The target is a DUF1905 domain-containing protein from Arthrobacter. Its binding site is a stretch of beta strands bordered by loops, and the binder is a 116-residue nanobody (VHH).

Target sequence: MDTTFCAEVFEWRGPAPFYWLLLPEDAADYVRAQAAAATYGWGAIPVCVRIGTTDWETSLLPRSGGYALPLRKDVRLKERIDDGDTVSVGLSVATRGGRAAAAPGNTRPS

Starting nanobody: QLQLVESGGGLVQAGGSLRLSCTASGSSHLMGWFRQGPGKEREFVAVITVAEGMTYYVDSVKGRFTISRDNAKNTLYLQMNSLKSEDTAVYYCAAKRSFYDIKDYWGKGTRVTVSS

Backbone model:
């Protein structure tokens, strides 16, 4: 993963509660540096994430001048994450522009 | 295929409220609302992460618009309060089905007219 950080997990209490964490400033800086190449154009930034033994994919959303990472319920339950826990997070911004279209040209003919 | 059907548009006076709905025929990772005003390009309004329920809004609608979803009905909502004439637009429901898919799915749109 391109960046690794620790963050505290919070429960958001809406009609359906969900869990999230805020990227610390240095991880947010990494994301900002990548965002021009990676954004969906919806304000969302696609990321690959690792916590414990679980990898998954989701999107960051802007929050308070930084970025929030939502924790999918199945990941939280598998890794036994609760409100108030501090977790170690590995994160990479996903860049999919020309890479899906360009992959054949650099490997097959050689 | 993913079908998106919007409803709830109409004519409303400035300061009024309106609730848009969008029923989806299948699952997705992101759902959102965009709008296109007269003579303007289509612009982002709001997004929700379907699995987690986390939301984000364009600044011009923060505090006035609320995006939400009813998981049991597979239906996306946009509650629009304190409407202004500049909110007049065709509103489109949109979705991304898979995480890496750059293809967006769009509804036909529902017209909202805010009269003063």

Numbering runs sequentially along each chain, without an antibody scheme. The target's strands offer nonpolar Phe18, Leu61 and Pro70 along with polar Glu57 and Thr58, while a loop presents Tyr40 and Trp42. All structures and binding changes here are computed, and none has been confirmed by measurement. Each mutant is made from and compared with the working design, the best so far, initially the starting nanobody.

Would the p.Leu30Gly, p.Phe99Thr mutant outcompete the working design for the target?

Prediction: No, it would plausibly lose by a wide margin. Binder Leu30 rests against target Tyr40 and Trp42, while binder Phe99 covers target Pro46, Val47, Glu57, Thr58 and Ala94. Both replacements remove nonpolar surface, a possible cause, though the mutant has no reliable pose.

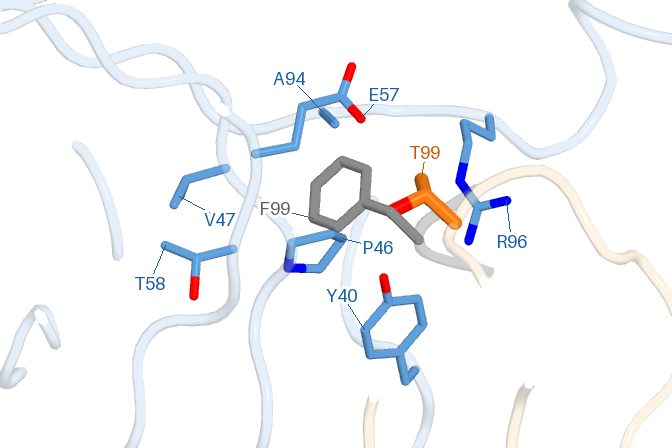
The p.Phe99Thr mutation overlaid on the earlier pose near target Pro46, Glu57 and Thr58, with the old side chain gray, the new orange and target residues blue. The close-ups each come from a single predicted structure, whose polar contacts are dashed; the text counts only contacts that most of the models share.

Where does the p.Thr49Glu, p.Lys96Ser mutant stand relative to the working design?

Prediction: Far behind. Binder Thr49 touches target Leu61, and binder Lys96 lies against target Tyr40 and Trp42. The new contacts are uncertain, but a charge beside leucine or reduced cover for the aromatic rings could each be costly.

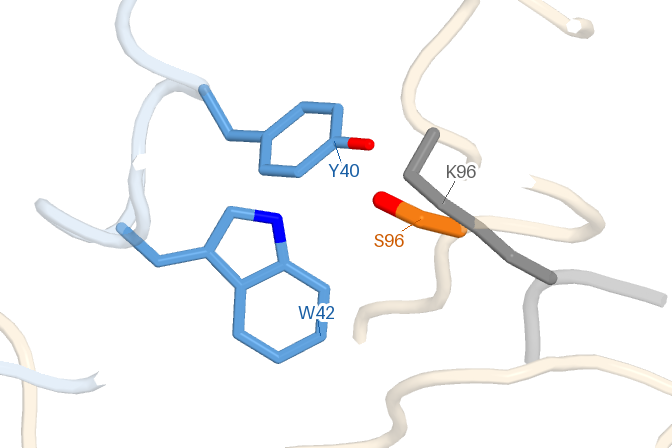
The p.Lys96Ser mutation with target Tyr40 and Trp42.

Is binding enhanced by p.Gly32Trp with p.Tyr56Ile?

Prediction: No, it is diminished. Binder Gly32 only grazes target Trp42, whereas the tryptophan meets target Gly43 and Ala44. Binder position 56 keeps target Leu61 but trades Pro62 for Arg63. The pose changes, perhaps to accommodate the bulky indole, so new contacts need not mean a better fit.

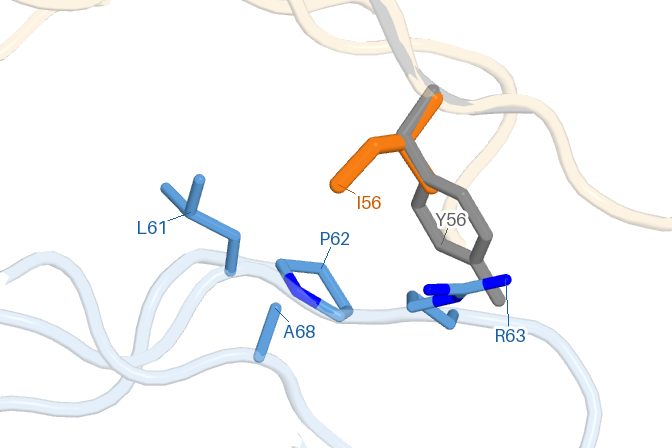
The p.Tyr56Ile mutation near target Leu61, Pro62 and Arg63, with the old binder overlaid on the new pose.

Can p.Leu30Ile with p.Ala51Thr be regarded as beneficial for engaging the target?

Prediction: No, the pair is highly detrimental. Binder Leu30 contacts target Tyr40 and Trp42, and binder Ala51 contacts target Arg72. Both replacements branch next to the backbone and might crowd these spots, but there is no dependable pose to check.

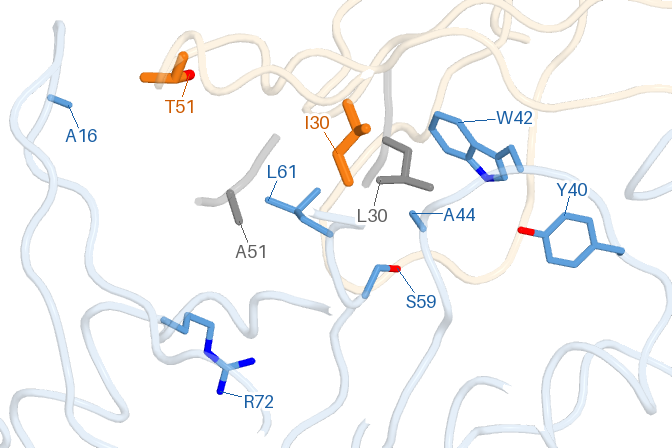
The p.Leu30Ile and p.Ala51Thr mutations with target Tyr40, Trp42 and Arg72.

What is the effect of p.Met54Phe with p.Lys96Ile on binding?

Prediction: Negative. Binder Met54 nestles among target Phe18, Leu61, Ala68, Leu69 and Pro70, where a rigid ring may fit less well than a flexible chain. Isoleucine also lacks the reach of binder Lys96 toward the target's aromatic loop. The mutant cannot be placed confidently, leaving either explanation open.

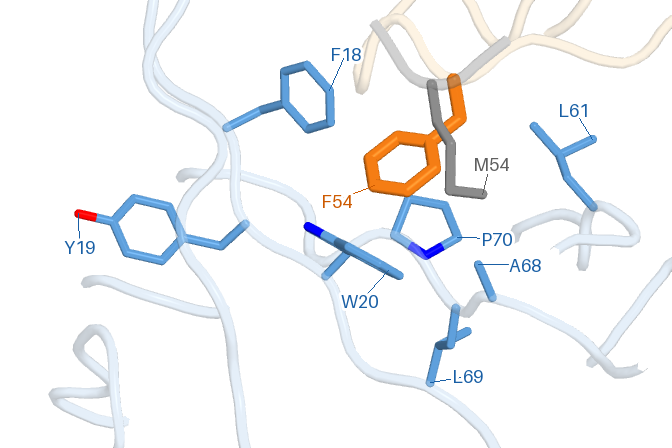
The p.Met54Phe mutation with target Phe18, Leu61 and Pro70.

Would the p.Thr55Ile, p.Tyr56Arg mutant outcompete the working design?

Prediction: No, it would plausibly lose heavily. Binder Thr55 merely brushes target Leu61, while binder Tyr56 lies on Leu61 and Pro62. No clear pose emerges, but exchanging a ring for a charged group on this nonpolar surface seems the likelier problem.

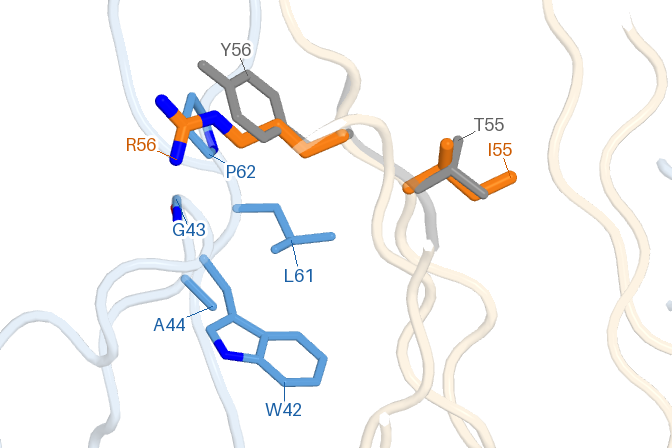
The p.Thr55Ile and p.Tyr56Arg mutations overlaid on the earlier pose near target Leu61 and Pro62.

Where does the p.Tyr56Phe, p.Asp104Met mutant stand against the working design?

Prediction: Far behind. Binder Tyr56 loses only its hydroxyl, while binder Asp104, which touches target Trp42, becomes longer and uncharged. Either polar group may matter, but without a trustworthy pose the contacts do not explain so large a drop.

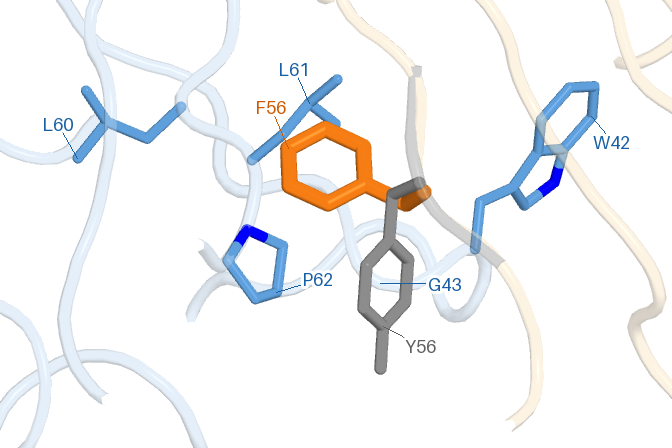
The p.Tyr56Phe mutation overlaid on the earlier pose near target Leu61 and Pro62.

Is binding enhanced by p.Leu30Pro with p.Lys96Leu?

Prediction: No, it is greatly diminished. Both original binder residues contact target Tyr40 and Trp42, and the mutant's placement is unresolved. Proline may distort the binder's backbone, and branched leucine may fail to follow the rings as lysine does.

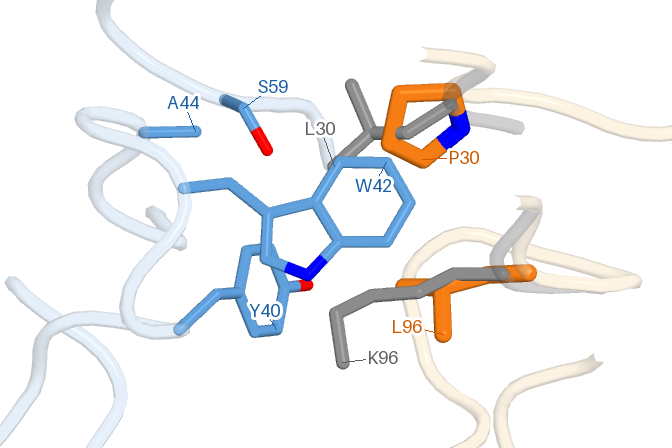
The p.Leu30Pro and p.Lys96Leu mutations overlaid on the earlier pose near target Tyr40 and Trp42.

Can p.Glu52Asp with p.Ala95Gly be regarded as beneficial?

Prediction: No, the pair is strongly detrimental. Binder Glu52 hydrogen-bonds to target Thr58 and touches Pro70 and Arg72, while binder Ala95 scarcely reaches target Trp42. Aspartate may be too short for those contacts, and glycine may loosen the backbone, though no reliable pose shows either.

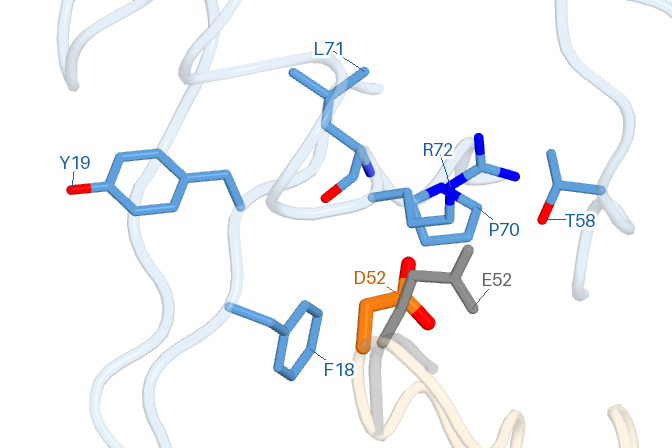
The p.Glu52Asp mutation overlaid on the earlier pose near target Thr58, Pro70 and Arg72.

What is the effect of p.Phe99Val with p.Tyr100Leu on binding?

Prediction: Positive. Binder Val99 keeps target Pro46, Glu57 and Thr58, gives up Val47 and Ala94, and gains a backbone hydrogen bond to target Tyr40. Binder Leu100 still touches target Glu57 but loses the tyrosine's hydrogen bond to it and the contact with target Ala94. Smaller nonpolar side chains may let this loop settle better, although neither mutation can be credited alone. Both enter the working design.

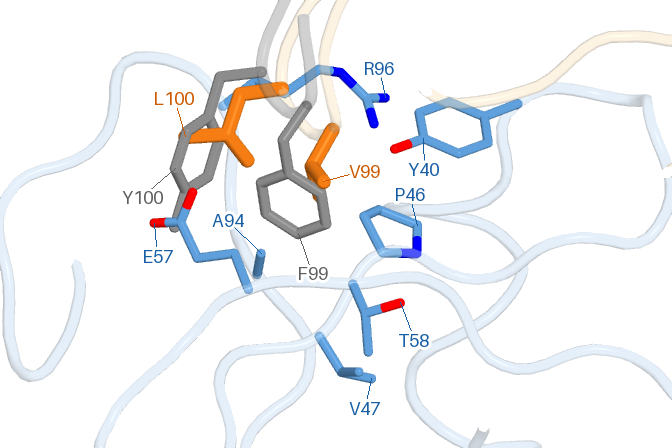
The p.Phe99Val and p.Tyr100Leu mutations with target Tyr40, Pro46, Glu57 and Thr58.

Would the p.His29Phe, p.Tyr56Phe mutant outcompete the working design?

Prediction: No, it would plausibly lose badly. Binder His29 now rests on target Thr58 and hydrogen-bonds to Ser59, a bond that a phenyl ring cannot make. Binder Tyr56, over target Leu61 and Pro62, again loses its hydroxyl. The pose is uncertain, and either loss could be responsible.

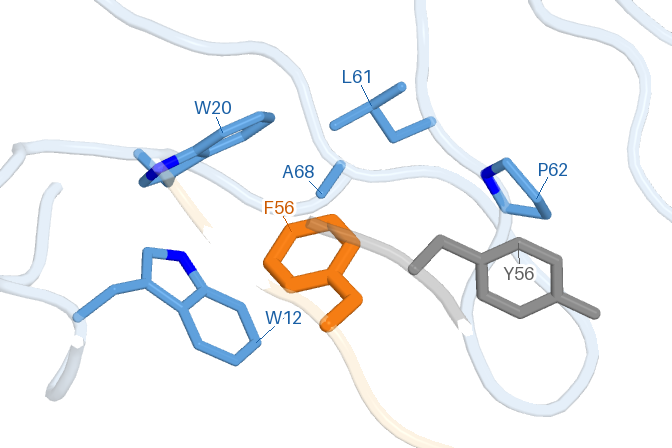
The p.Tyr56Phe mutation with target Leu61, Pro62 and Ala68.

Where does the p.Glu52Val, p.Lys103Tyr mutant stand relative to the working design?

Prediction: Ahead. Binder Val52 gives up the hydrogen bond to target Thr58, keeps Pro70 and Arg72, and adds Phe18, a natural partner for a nonpolar side chain. Binder Tyr103 just brushes target Ala103, whereas the lysine has no lasting contact. Elsewhere, binder Arg42 and Tyr92 reach target Pro109, and binder Met54 leaves target Leu69. The gain may come from either mutation or these wider shifts. Both mutations are carried forward.

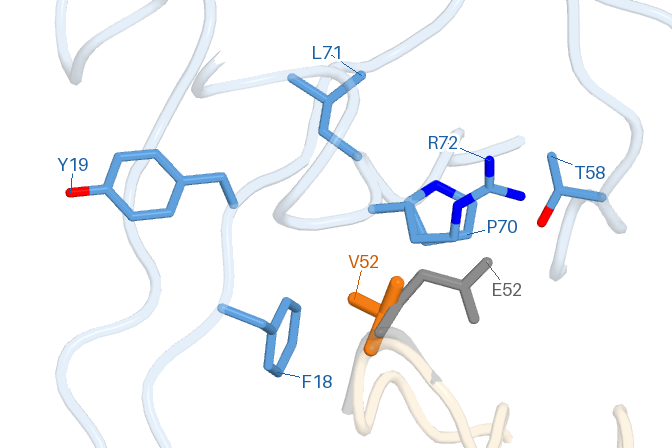
The p.Glu52Val mutation with target Phe18, Thr58, Pro70 and Arg72.

Is binding enhanced by p.His29Gln with p.Val99Leu?

Prediction: No, it is sharply diminished. Glutamine can form hydrogen bonds but may not reproduce the fit of binder His29 at target Thr58 and Ser59. Leucine may sit less well than binder Val99 against target Pro46, Glu57 and Thr58. No convincing pose distinguishes these possibilities.

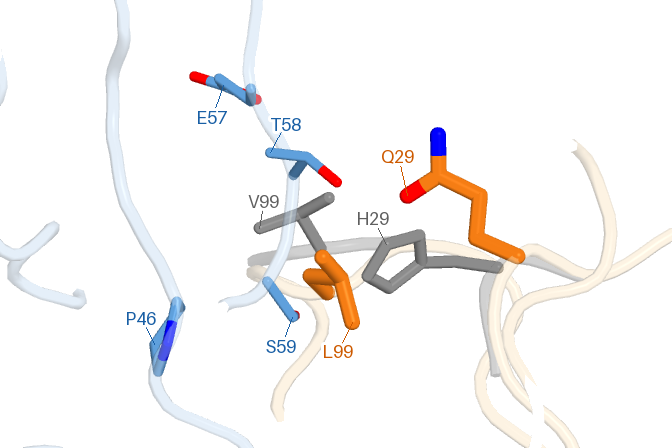
The p.His29Gln and p.Val99Leu mutations overlaid on the earlier pose near target Pro46, Thr58 and Ser59.

Can p.His29Gln with p.Leu100Lys be regarded as beneficial?

Prediction: No, the pair is very detrimental. Binder Leu100 touches target Glu57, so lysine might seem to offer a salt bridge, yet no reliable pose results. Every mutant so far that replaces binder His29 fares far worse, suggesting that its contacts with target Thr58 and Ser59 matter, though it is never changed alone.

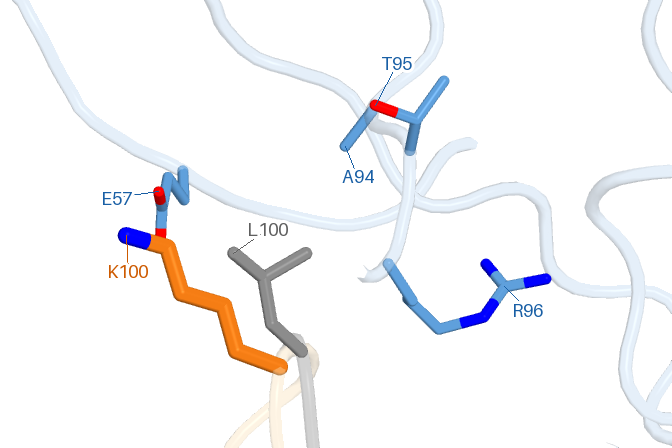
The p.Leu100Lys mutation overlaid on the earlier pose near target Glu57 and Arg96.

What is the effect of p.Leu30Tyr with p.Gly32Ile on binding?

Prediction: Strongly negative. Binder Leu30 lies against target Trp42, which binder Gly32 lightly touches. Enlarging both may leave too little room for the tryptophan, although the mutant's contacts cannot be assigned.

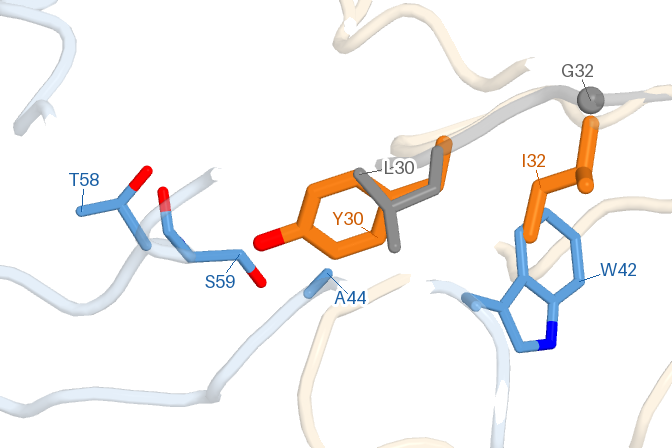
The p.Leu30Tyr and p.Gly32Ile mutations overlaid on the earlier pose near target Trp42 and Ala44.

Would the p.Val52Glu, p.Met54Leu mutant outcompete the working design?

Prediction: No, it would plausibly lose. Restored binder Glu52 regains the hydrogen bond to target Thr58 and loses Phe18. Binder Leu54 touches the same target residues as methionine (Phe18, Leu61, Ala68 and Pro70), so any cost there presumably lies in finer details of shape.

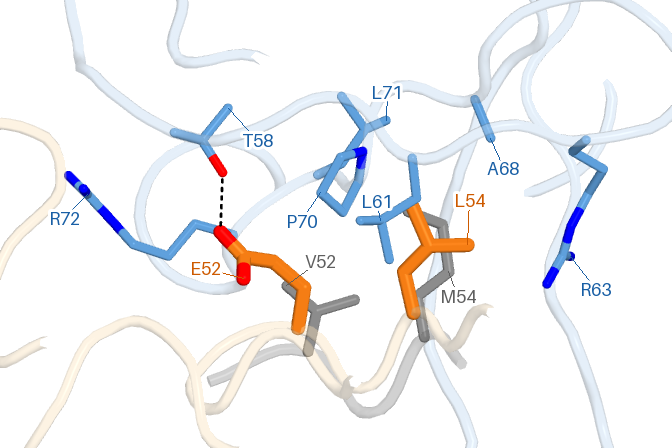
The p.Val52Glu and p.Met54Leu mutations with target Thr58, Leu61, Pro70 and Arg72.

Where does the p.Val52Glu, p.Ser98Gly mutant stand against the working design?

Prediction: About level, so neither mutation is kept. Binder Glu52 again exchanges target Phe18 for the bond to Thr58, and binder position 98 makes no lasting contact either way. Binder Leu2 gains a backbone hydrogen bond to target Asn106, binder Met54 regains target Leu69, and binder Tyr92 loses target Pro109. Glutamate thus looks tolerable, which points to p.Met54Leu in the previous loss, unless glycine compensates here.

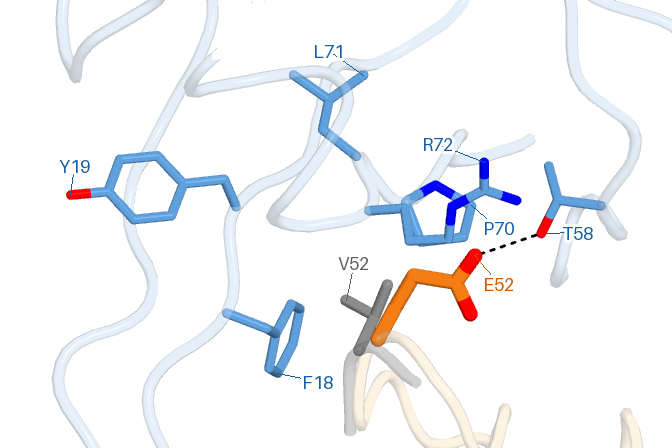
The p.Val52Glu mutation with target Phe18, Thr58, Pro70 and Arg72.

Is binding enhanced by p.Gly32Val with p.Met54Val?

Prediction: No, it is greatly diminished. Binder Val32 presses against target Trp42, and the shorter binder Val54 loses target Ala68. Binder Leu30 gains target Ser59 and binder Lys96 gains target Trp42, but the working design's hydrogen bond from binder Asp104 to that tryptophan disappears. Added bulk may shift the indole away from its polar partner.

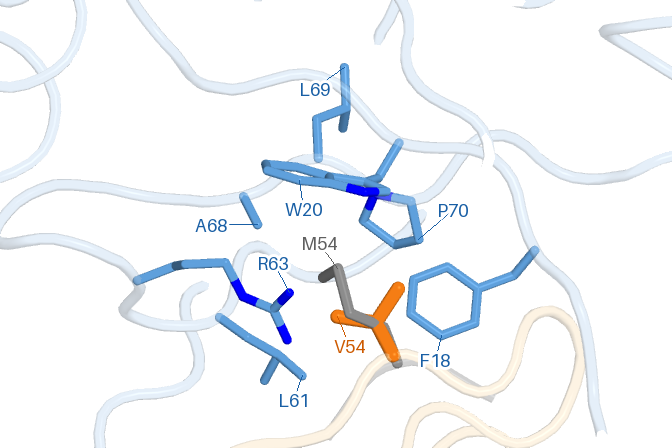
The p.Met54Val mutation with target Phe18, Leu61, Ala68 and Pro70.

Can p.Ala94Val with p.Leu100Asn be regarded as beneficial?

Prediction: No, the pair is essentially inconsequential and is not kept. Binder Val94 touches target Trp42 as alanine does, and binder Asn100 replaces packing against target Glu57 with a hydrogen bond. Binder Arg42 and Tyr92 lose target Pro109, so gains and losses may cancel.

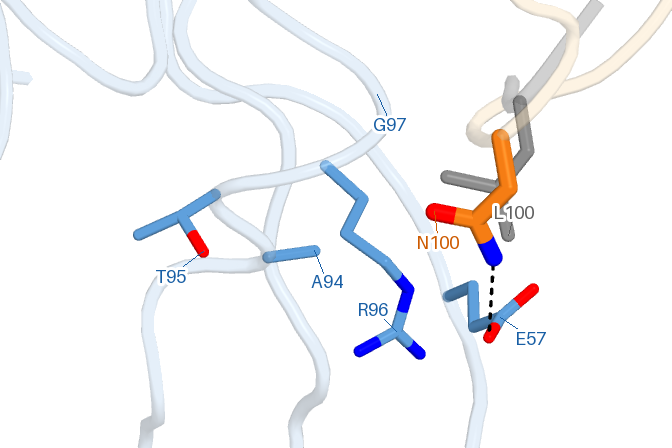
The p.Leu100Asn mutation with target Glu57, Ala94 and Arg96.

The best design overall carries p.Glu52Val, p.Phe99Val, p.Tyr100Leu and p.Lys103Tyr. It is predicted to bind far better than the starting nanobody, with moderate confidence in the modelled interface.

Final sequence: QLQLVESGGGLVQAGGSLRLSCTASGSSHLMGWFRQGPGKEREFVAVITVAVGMTYYVDSVKGRFTISRDNAKNTLYLQMNSLKSEDTAVYYCAAKRSVLDIYDYWGKGTRVTVSS

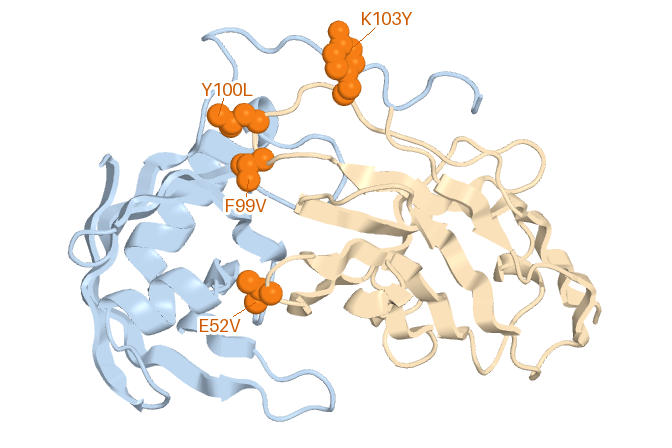
The whole final complex, with the target pale blue, the binder pale orange and side chains that differ from the start as orange spheres.

The predictions favor a binder that surrounds target Trp42 without crowding it. Binder Leu30, Phe34, Phe44, Val47 and Ala94 line that space, Gly32 leaves room and Asp104 supplies a hydrogen bond, while binder Lys96 lies against target Tyr40. On the strands, they favor flexible binder Met54 among target Phe18, Leu61, Ala68 and Pro70, binder Tyr56 over target Leu61 and Pro62, and binder His29 at target Thr58 and Ser59.

Near target Pro46 and Glu57, compact binder Val99 with leucine or asparagine at 100 is preferred to the aromatic pair. Binder position 52 appears to accept valine or glutamate alongside Tyr103. Because the mutations come in pairs, each single-position preference is an inference. On that basis, the predictions argue against bulk at binder position 32, rings or branching at 54, new charges facing target Leu61, and even conservative replacement of binder His29, Leu30 or Tyr56.